Substitutions in a minibinder against the endoribonuclease YbeY

A tyrosine on a beta strand, flanked by a helix on one side and by loops rich in tyrosine and glutamate on the other, marks the site addressed here on the endoribonuclease YbeY from Clostridia. The binder was a helical miniprotein of 64 residues. All structures and effects on binding described here were computed, and none was measured.

Target sequence: MIVIDSEYKLPLFEKVSQTAFEALELSGDCYVEVDFVSEGEIRALNKETRNVDKVTDVLSYPALYEIMPFTVSNYPYEYNSETKSVGLGSIVICEAVAKSQAEEYGHSEEREKAYLFLHGLLHLLGYDHIEDDDKKIMREKEEEILNRLGITRE

Starting binder sequence: LKRPIMASQIYELRKAIVENFPDNEEINEEYAKLKELFYKSKDTKEDYIKVLEQMEKLIDLIKQ

The two are predicted to dock like this:
């Protein structure tokens, strides 16, 4: 299962992560850190860690290198003995950008945050290797997971 | 903001270890210590110093 480590209660993200865990046929226990930041803060992070001096909607910081078909036993050095699970890394979301994008796209802020979280989660699990060929594969997986949740564009 | 920046630095060290020293027991043990310190770190100056010192130790070991 994927546990969300955040100072906030995130029941929709918990549902997204459980649906993703099942859809991707994952096994073992893992966790992901989630945080929300201001436009100024995400711009500073983007500059410092990506050398891009721009506001963005989401940043992800993977803990796992050489992502193979995921299994917890492949990551003994990323195992957290307090949580008894593998840390996938962290996802940082800018709520102000998510709100603006939701308004522009014509769907709820909640749906936009769920999409950004899922997008970040798939990156932490290594789906960005698949995106080098075509972003279509990752988008199709995102749509599959959101559809299982019944998350509409409204 | 220091936690995501440290996470990024630790990831680059892991990448270097896997690419250049995948079977080095000493390097992997020091990496595991770094990860443990990072996971346990709180937002205090003392915890950040411990993480940074272990990171420097690992960097020195890799550069030998």

That tyrosine is the target's Y61. In the starting model, the binder's first helix ran from target L45 and E48, across Y61, to the loop carrying Y65. Its second helix lay against target Y77, E78 and N80. Each variant was made from the current lead and compared with it, beginning with this design.

The first variant combined R3Q, Y11E, A32L and K40E. In the binder's first helix, R3 had formed a salt bridge with target E33, and Y11 had rested on target P62 and Y65. In the second, A32 and K40 had touched target Y77 and E82, respectively. The result was a large predicted loss, with no reliable placement on the target. Removing positive charges and adding negative ones probably suited this acidic surface poorly, although no single substitution could be blamed.

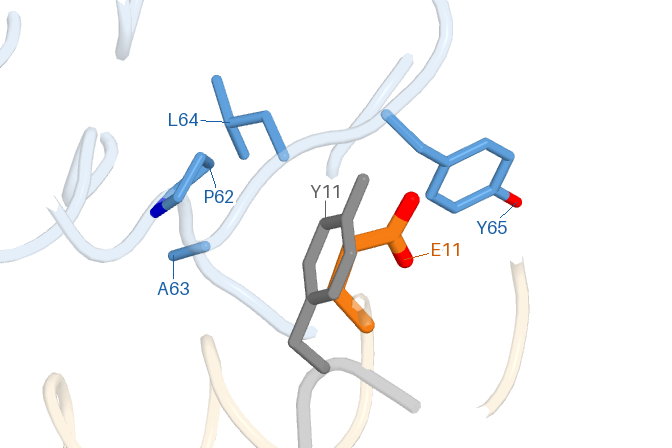
Binder substitution Y11E, with the old side chain in gray, the new one in orange, and target P62, A63, L64 and Y65 in blue. In every panel, a dashed line is a polar contact in that particular model; a bond that most other predictions lack is treated as absent in the text.

Next came L1I, Y11D, Y31H and Y39L. Binder L1 had touched target E41 and L45, and Y11 had covered target P62 and Y65. Binder Y31 and Y39 had both hydrogen bonded to target E78, with the former also against Y77 and the latter against N80. This variant came out far behind in the prediction, and its binding mode was uncertain. Losing so much tyrosine surface across both helices was a plausible cause.

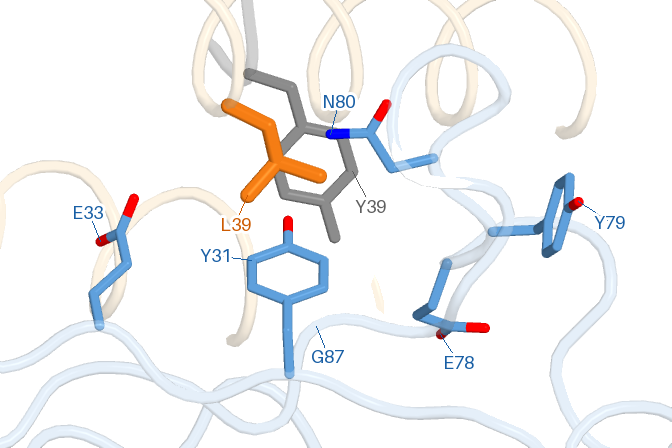
Binder substitution Y39L near the target's Y31, E78, Y79 and N80.

The third variant carried A7K, Y11F, K15M and Y39S. Binder A7 had only grazed target Y61, Y11 and K15 had shared target Y65, and Y39 had lain along target E78 and N80. Predicted affinity was lower. K7 made a salt bridge to target E33 and a hydrogen bond to S90, and F11 spread over the target from P62 to Y65, but M15 and S39 hardly reached the surface. The contact surrendered at those positions may have outweighed what was added.

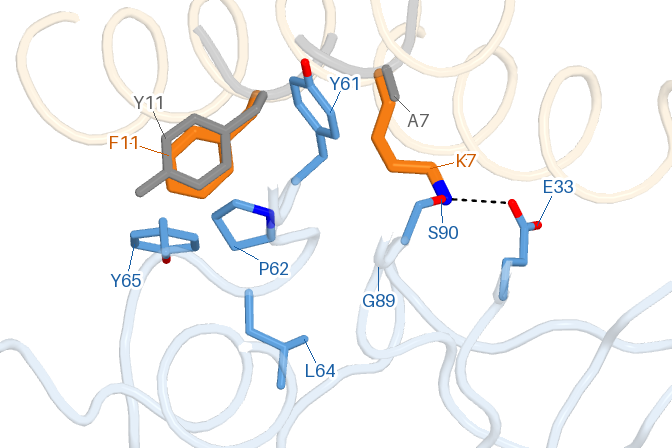
Binder substitutions Y11F and A7K with target E33, Y61, P62, L64, Y65 and S90.

N28P changed a single residue in the binder's second helix, where the asparagine had leaned on target Y77. It underperformed in silico. The proline still touched Y77, while binder I5 picked up target T49 and binder R14 lost its salt bridge to target E78. Proline restricts the backbone and lacks an amide hydrogen, so it may have disturbed this part of the helix.

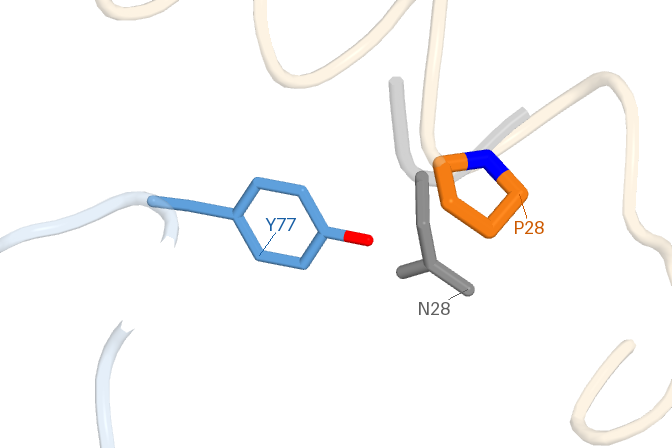
Binder substitution N28P beside target Y77.

Y39M replaced the second-helix tyrosine that had contacted target E78 and N80 and hydrogen bonded to the E78 backbone. This gave a predicted gain, and the variant became the current lead. M39 lay against target E78, Y79 and N80, and the salt bridge to E78 passed from binder R14 to binder K35. A flexible, unbranched side chain seemed to follow this loop better than a rigid ring, enough to offset the missing hydrogen bond. The result also suggested that losing the R14 bridge need not be costly in itself.

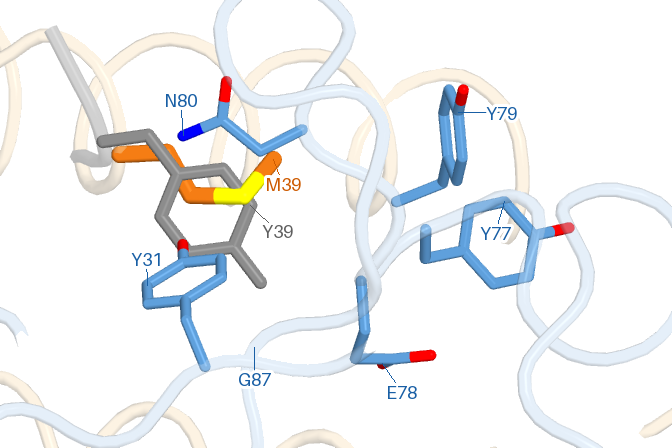
Binder substitution Y39M with target Y77, E78, Y79 and N80.

On that background, I5M, E19T and A32N were combined with the reversion M39Y. Binder I5 had sat against target L45 and E48, E19 had brushed target Y65, A32 had met target Y77, and M39 had occupied the target loop from E78 to N80. The variant was expected to be a much weaker binder, and it gave no trustworthy complex. Undoing the methionine presumably contributed, but the effects of the other substitutions could not be separated.

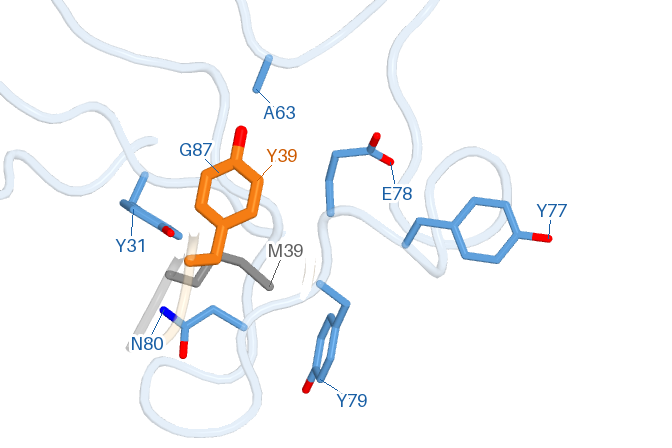
Binder substitution M39Y with target Y77, E78, Y79 and N80.

I5T, M6L, A7Q and Y11F all fell in the first helix. In the current lead, I5 touched target L45 and E48, M6 had no persistent partner, A7 skimmed target Y61, and Y11 rested on target P62 and A63. The combination came out ahead in the prediction, so all four substitutions were carried forward with M39.

T5 hydrogen bonded to target E48 and touched T49, Q7 lay against target Y61, and F11 covered target P62, A63, L64 and Y65. L6 stayed out of the interface, while binder P4 gained contact with target V92. A hydroxyl suits a neighboring carboxylate, and a plain phenyl ring may settle on a largely nonpolar stretch more easily than tyrosine. The credit nevertheless belonged to the set, particularly as Y11F had already appeared in a variant that fell behind.

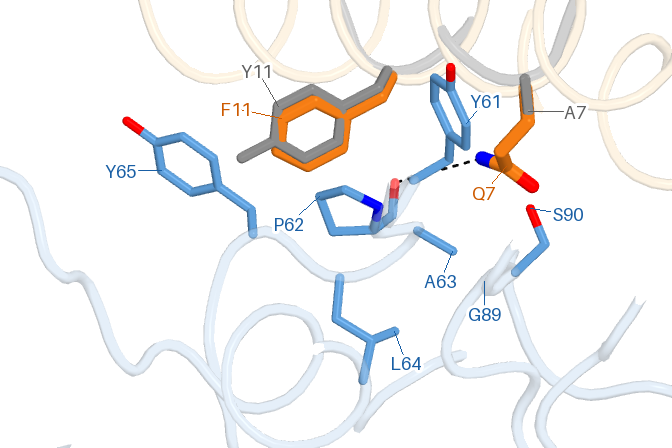
Binder substitutions Y11F and A7Q with target Y61, P62, A63, L64 and Y65.

The eighth variant introduced F11Y, E19Y, Y31S and M39F. Binder F11 had covered target P62 to Y65, E19 had hydrogen bonded to target Y65, Y31 had leaned on target Y77, and M39 had followed target E78 to N80. Predicted affinity was far lower, and the binder could not be positioned with confidence. Tyrosine at 11 and a ring at 39 both resembled the starting design, which may explain part of the loss, though shrinking binder Y31 could also have mattered.

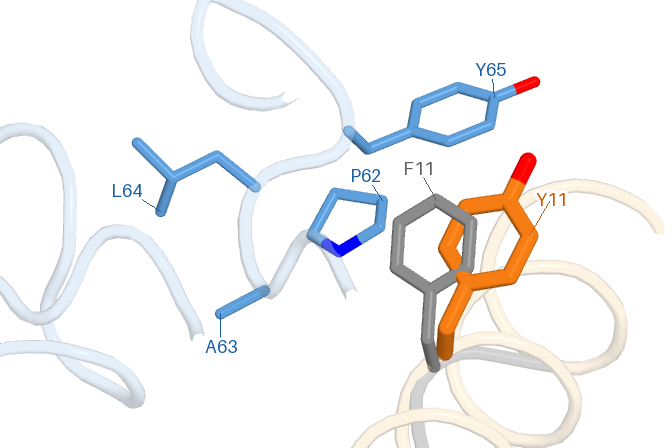
Binder substitution F11Y, laid onto the earlier design's pose, with target P62, A63, L64 and Y65.

S8E, N28Q, M39N and D47E followed. Binder S8 had nestled against target T49 and Y61, N28 had only brushed target Y77, and M39 had lined target E78 to N80. D47, in the third helix, had no lasting contact. This variant underperformed badly in silico and left no dependable structure to inspect. Glutamate may have been too large and too acidic for the serine's place, and asparagine too short and polar to stand in for methionine.

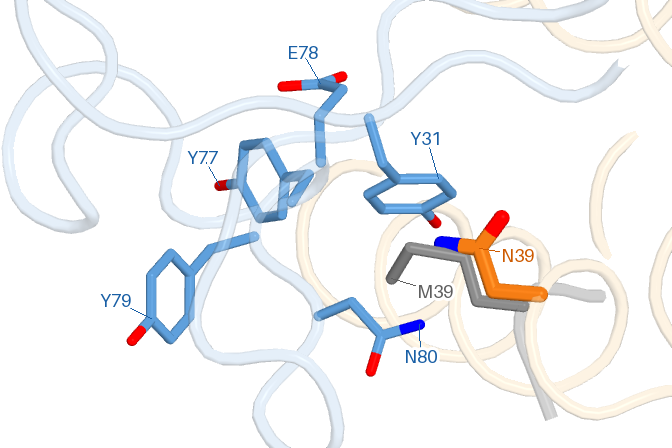
Binder substitution M39N, superimposed on the earlier design's pose, with target Y77, E78, Y79 and N80.

K15Y altered the first-helix lysine that had lain against target Y65. The predicted loss was large. Y15 still touched Y65, and binder R14 and Y31 even gained polar interactions with target E78, although binder K35 left target Y77. These contacts did not explain the size of the loss. The lysine's charge or flexibility may have been useful here.

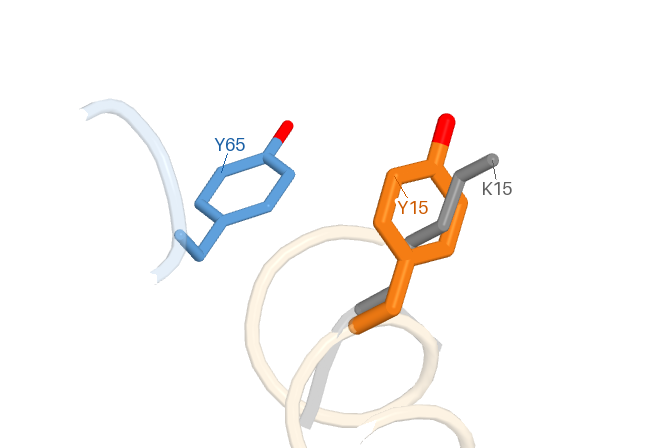
Binder substitution K15Y beside target Y65.

P4Y exchanged the proline near the start of the first helix, which had sat among target L45, Y61 and V92. The variant came out behind in the prediction. Y4 kept those neighbors, reached target S90 and hydrogen bonded to target D35. Binder Q7 gained a hydrogen bond to the Y61 backbone, while T5 lost contact with target T49. The added contacts evidently did not compensate, perhaps because compact proline already fitted this patch and suited the first turn of a helix.

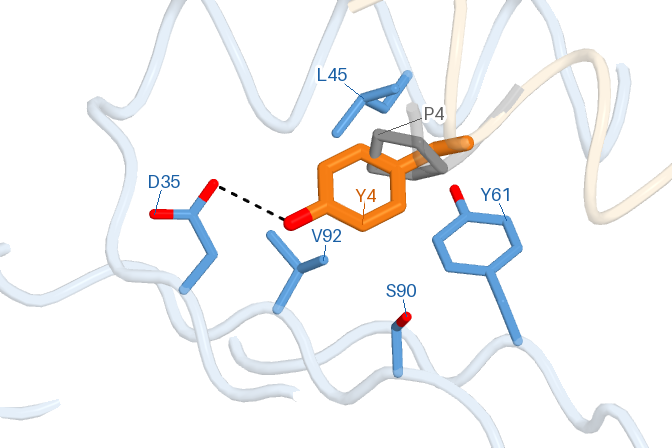
Binder substitution P4Y among target D35, L45, Y61, S90 and V92.

Another variant joined F11V, N28D, K35L and K40A. Binder F11 had spanned target P62 to Y65 and K35 had lain along target Y77 and E78, whereas N28 and K40 had made only glancing contact with target Y77 and E82, respectively. A much weaker binder was expected. V11 reached only target A63, D28 remained marginal, L35 kept the lysine's neighbors, and A40 had no stable contact. The smaller side chain at 11 and a more negative second helix facing an acidic loop were both likely contributors.

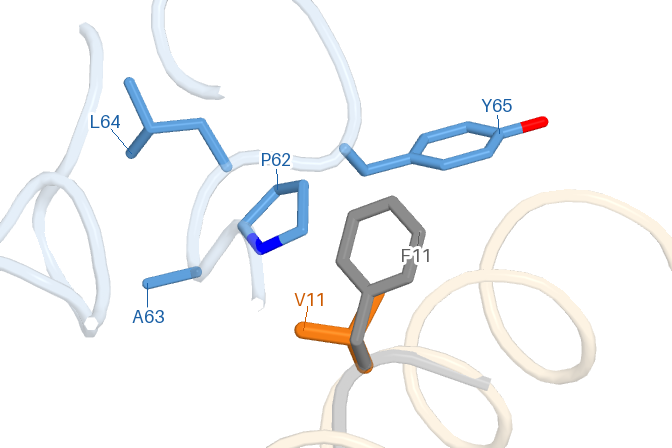
Binder substitution F11V with target P62, A63, L64 and Y65.

R3Y, T5S, Q7M and K35R were then made together. Binder R3 had paired with target E33, T5 had engaged target E48 and T49, Q7 had rested on target Y61, and K35 had contacted target Y77 and E78. Predicted affinity fell a long way. Y3 found no regular partner, S5 kept only the hydrogen bond to E48, and R35 made just faint contacts. M7 touched target Y61, G89 and S90. Binder P4 and S8 both came off Y61, with P4 trading target V92 for T49 as binder L1 moved onto Y61 and V92. This suggested that the start of the helix had slipped, possibly for want of the salt bridge.

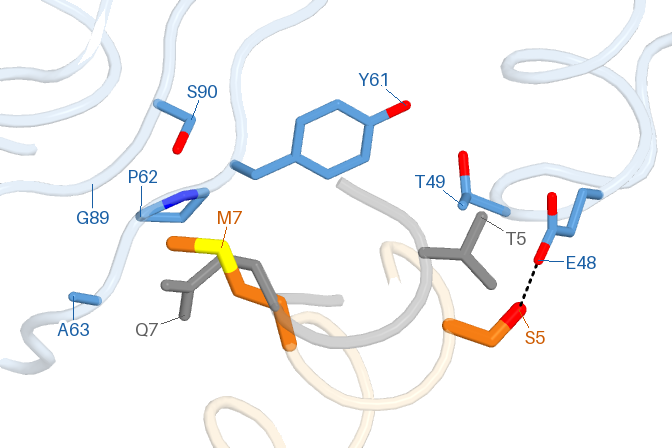
Binder substitutions Q7M and T5S with target E48, T49, Y61, G89 and S90.

The next combination was Q7V, Y31K, K35M and K40Y. Binder Q7 had touched target Y61, binder Y31 and K35 had shared target Y77, with K35 also on E78, and K40 had grazed target E82. It came out far behind in the prediction, without a credible bound arrangement. Loss of the aromatic partner for Y77, or of the positive charge beside E78, could have contributed, but neither was tested alone.

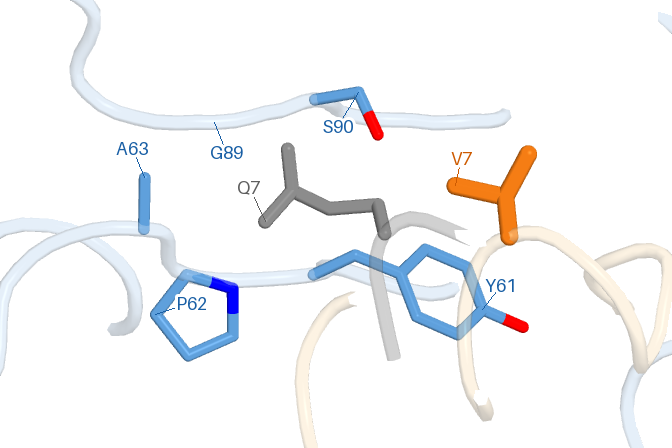
Binder substitution Q7V, placed on the earlier design's pose, with target Y61, P62, A63, G89 and S90.

N28M revisited the second-helix asparagine, which in the current lead scarcely reached target Y77. The outcome was a predicted loss. M28 made fuller contact with Y77, but binder R14 lost its own contact with that ring, and binder E19 lost its hydrogen bond to target Y65. As with proline, touching Y77 from this position brought no net benefit, perhaps because replacing the asparagine unsettled other parts of the interface.

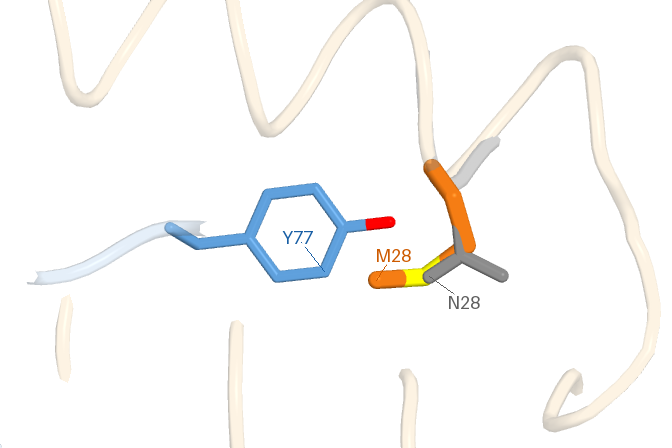
Binder substitution N28M beside target Y77.

A32V enlarged the second-helix alanine that had sat against target Y77. This variant underperformed in silico. V32 still met Y77, binder V18 gained target E66, and binder Y31 hydrogen bonded to target E78. However, K35 lost Y77 and P4 lost target V92. Valine is bulkier and less favorable in a helix than alanine, so it may have shifted the binder's seating. The earlier variants with leucine or asparagine here were consistent with that reading, though both carried other substitutions.

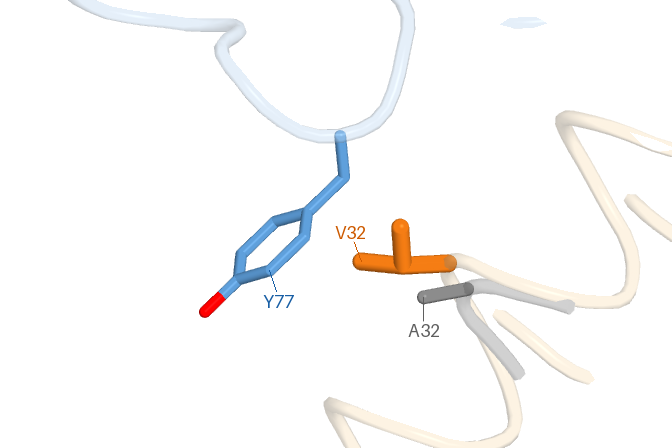
Binder substitution A32V beside target Y77.

The best design overall was the seventh variant, which carried I5T, M6L, A7Q, Y11F and Y39M relative to the start. It came out far ahead of the starting design in the prediction, and its interface was modelled with confidence.

Final binder sequence: LKRPTLQSQIFELRKAIVENFPDNEEINEEYAKLKELFMKSKDTKEDYIKVLEQMEKLIDLIKQ

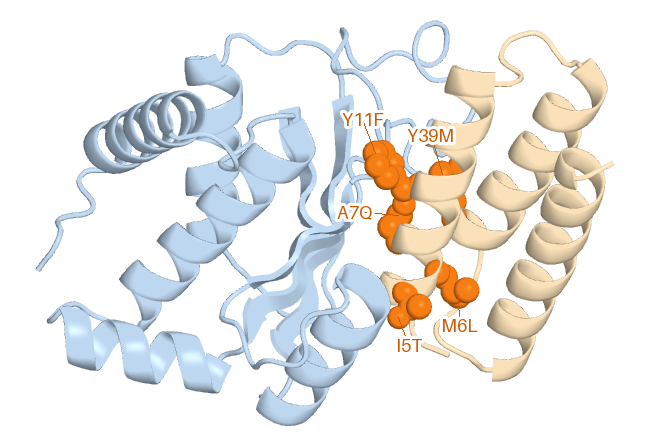
The whole final complex, with the target in pale blue, the binder in pale orange, and side chains that differ from the start as orange spheres.

Taken together, the predictions favored a first helix with compact residues, P4 and S8, against target Y61. Around them, R3 paired with target E33, T5 offered a hydroxyl to target E48, and Q7 lay on Y61. Further along, the preferred design placed phenylalanine at 11 over target P62 to Y65, with K15, V18 and E19 gathered around Y65. On the second helix, it used Y31, a small A32 and K35 against target Y77, and a flexible methionine at 39 against target E78 to N80. That methionine was the only gain isolated by a single substitution, while the first-helix changes were supported as a group.

The predictions argued against tyrosine at binder position 4 and especially at 15, proline or methionine at 28, and valine at 32. With less certainty, because the substitutions came in combinations, they also disfavored adding acidic residues or removing basic ones opposite this acidic surface, and putting short or acidic side chains at 11 or short polar ones at 39.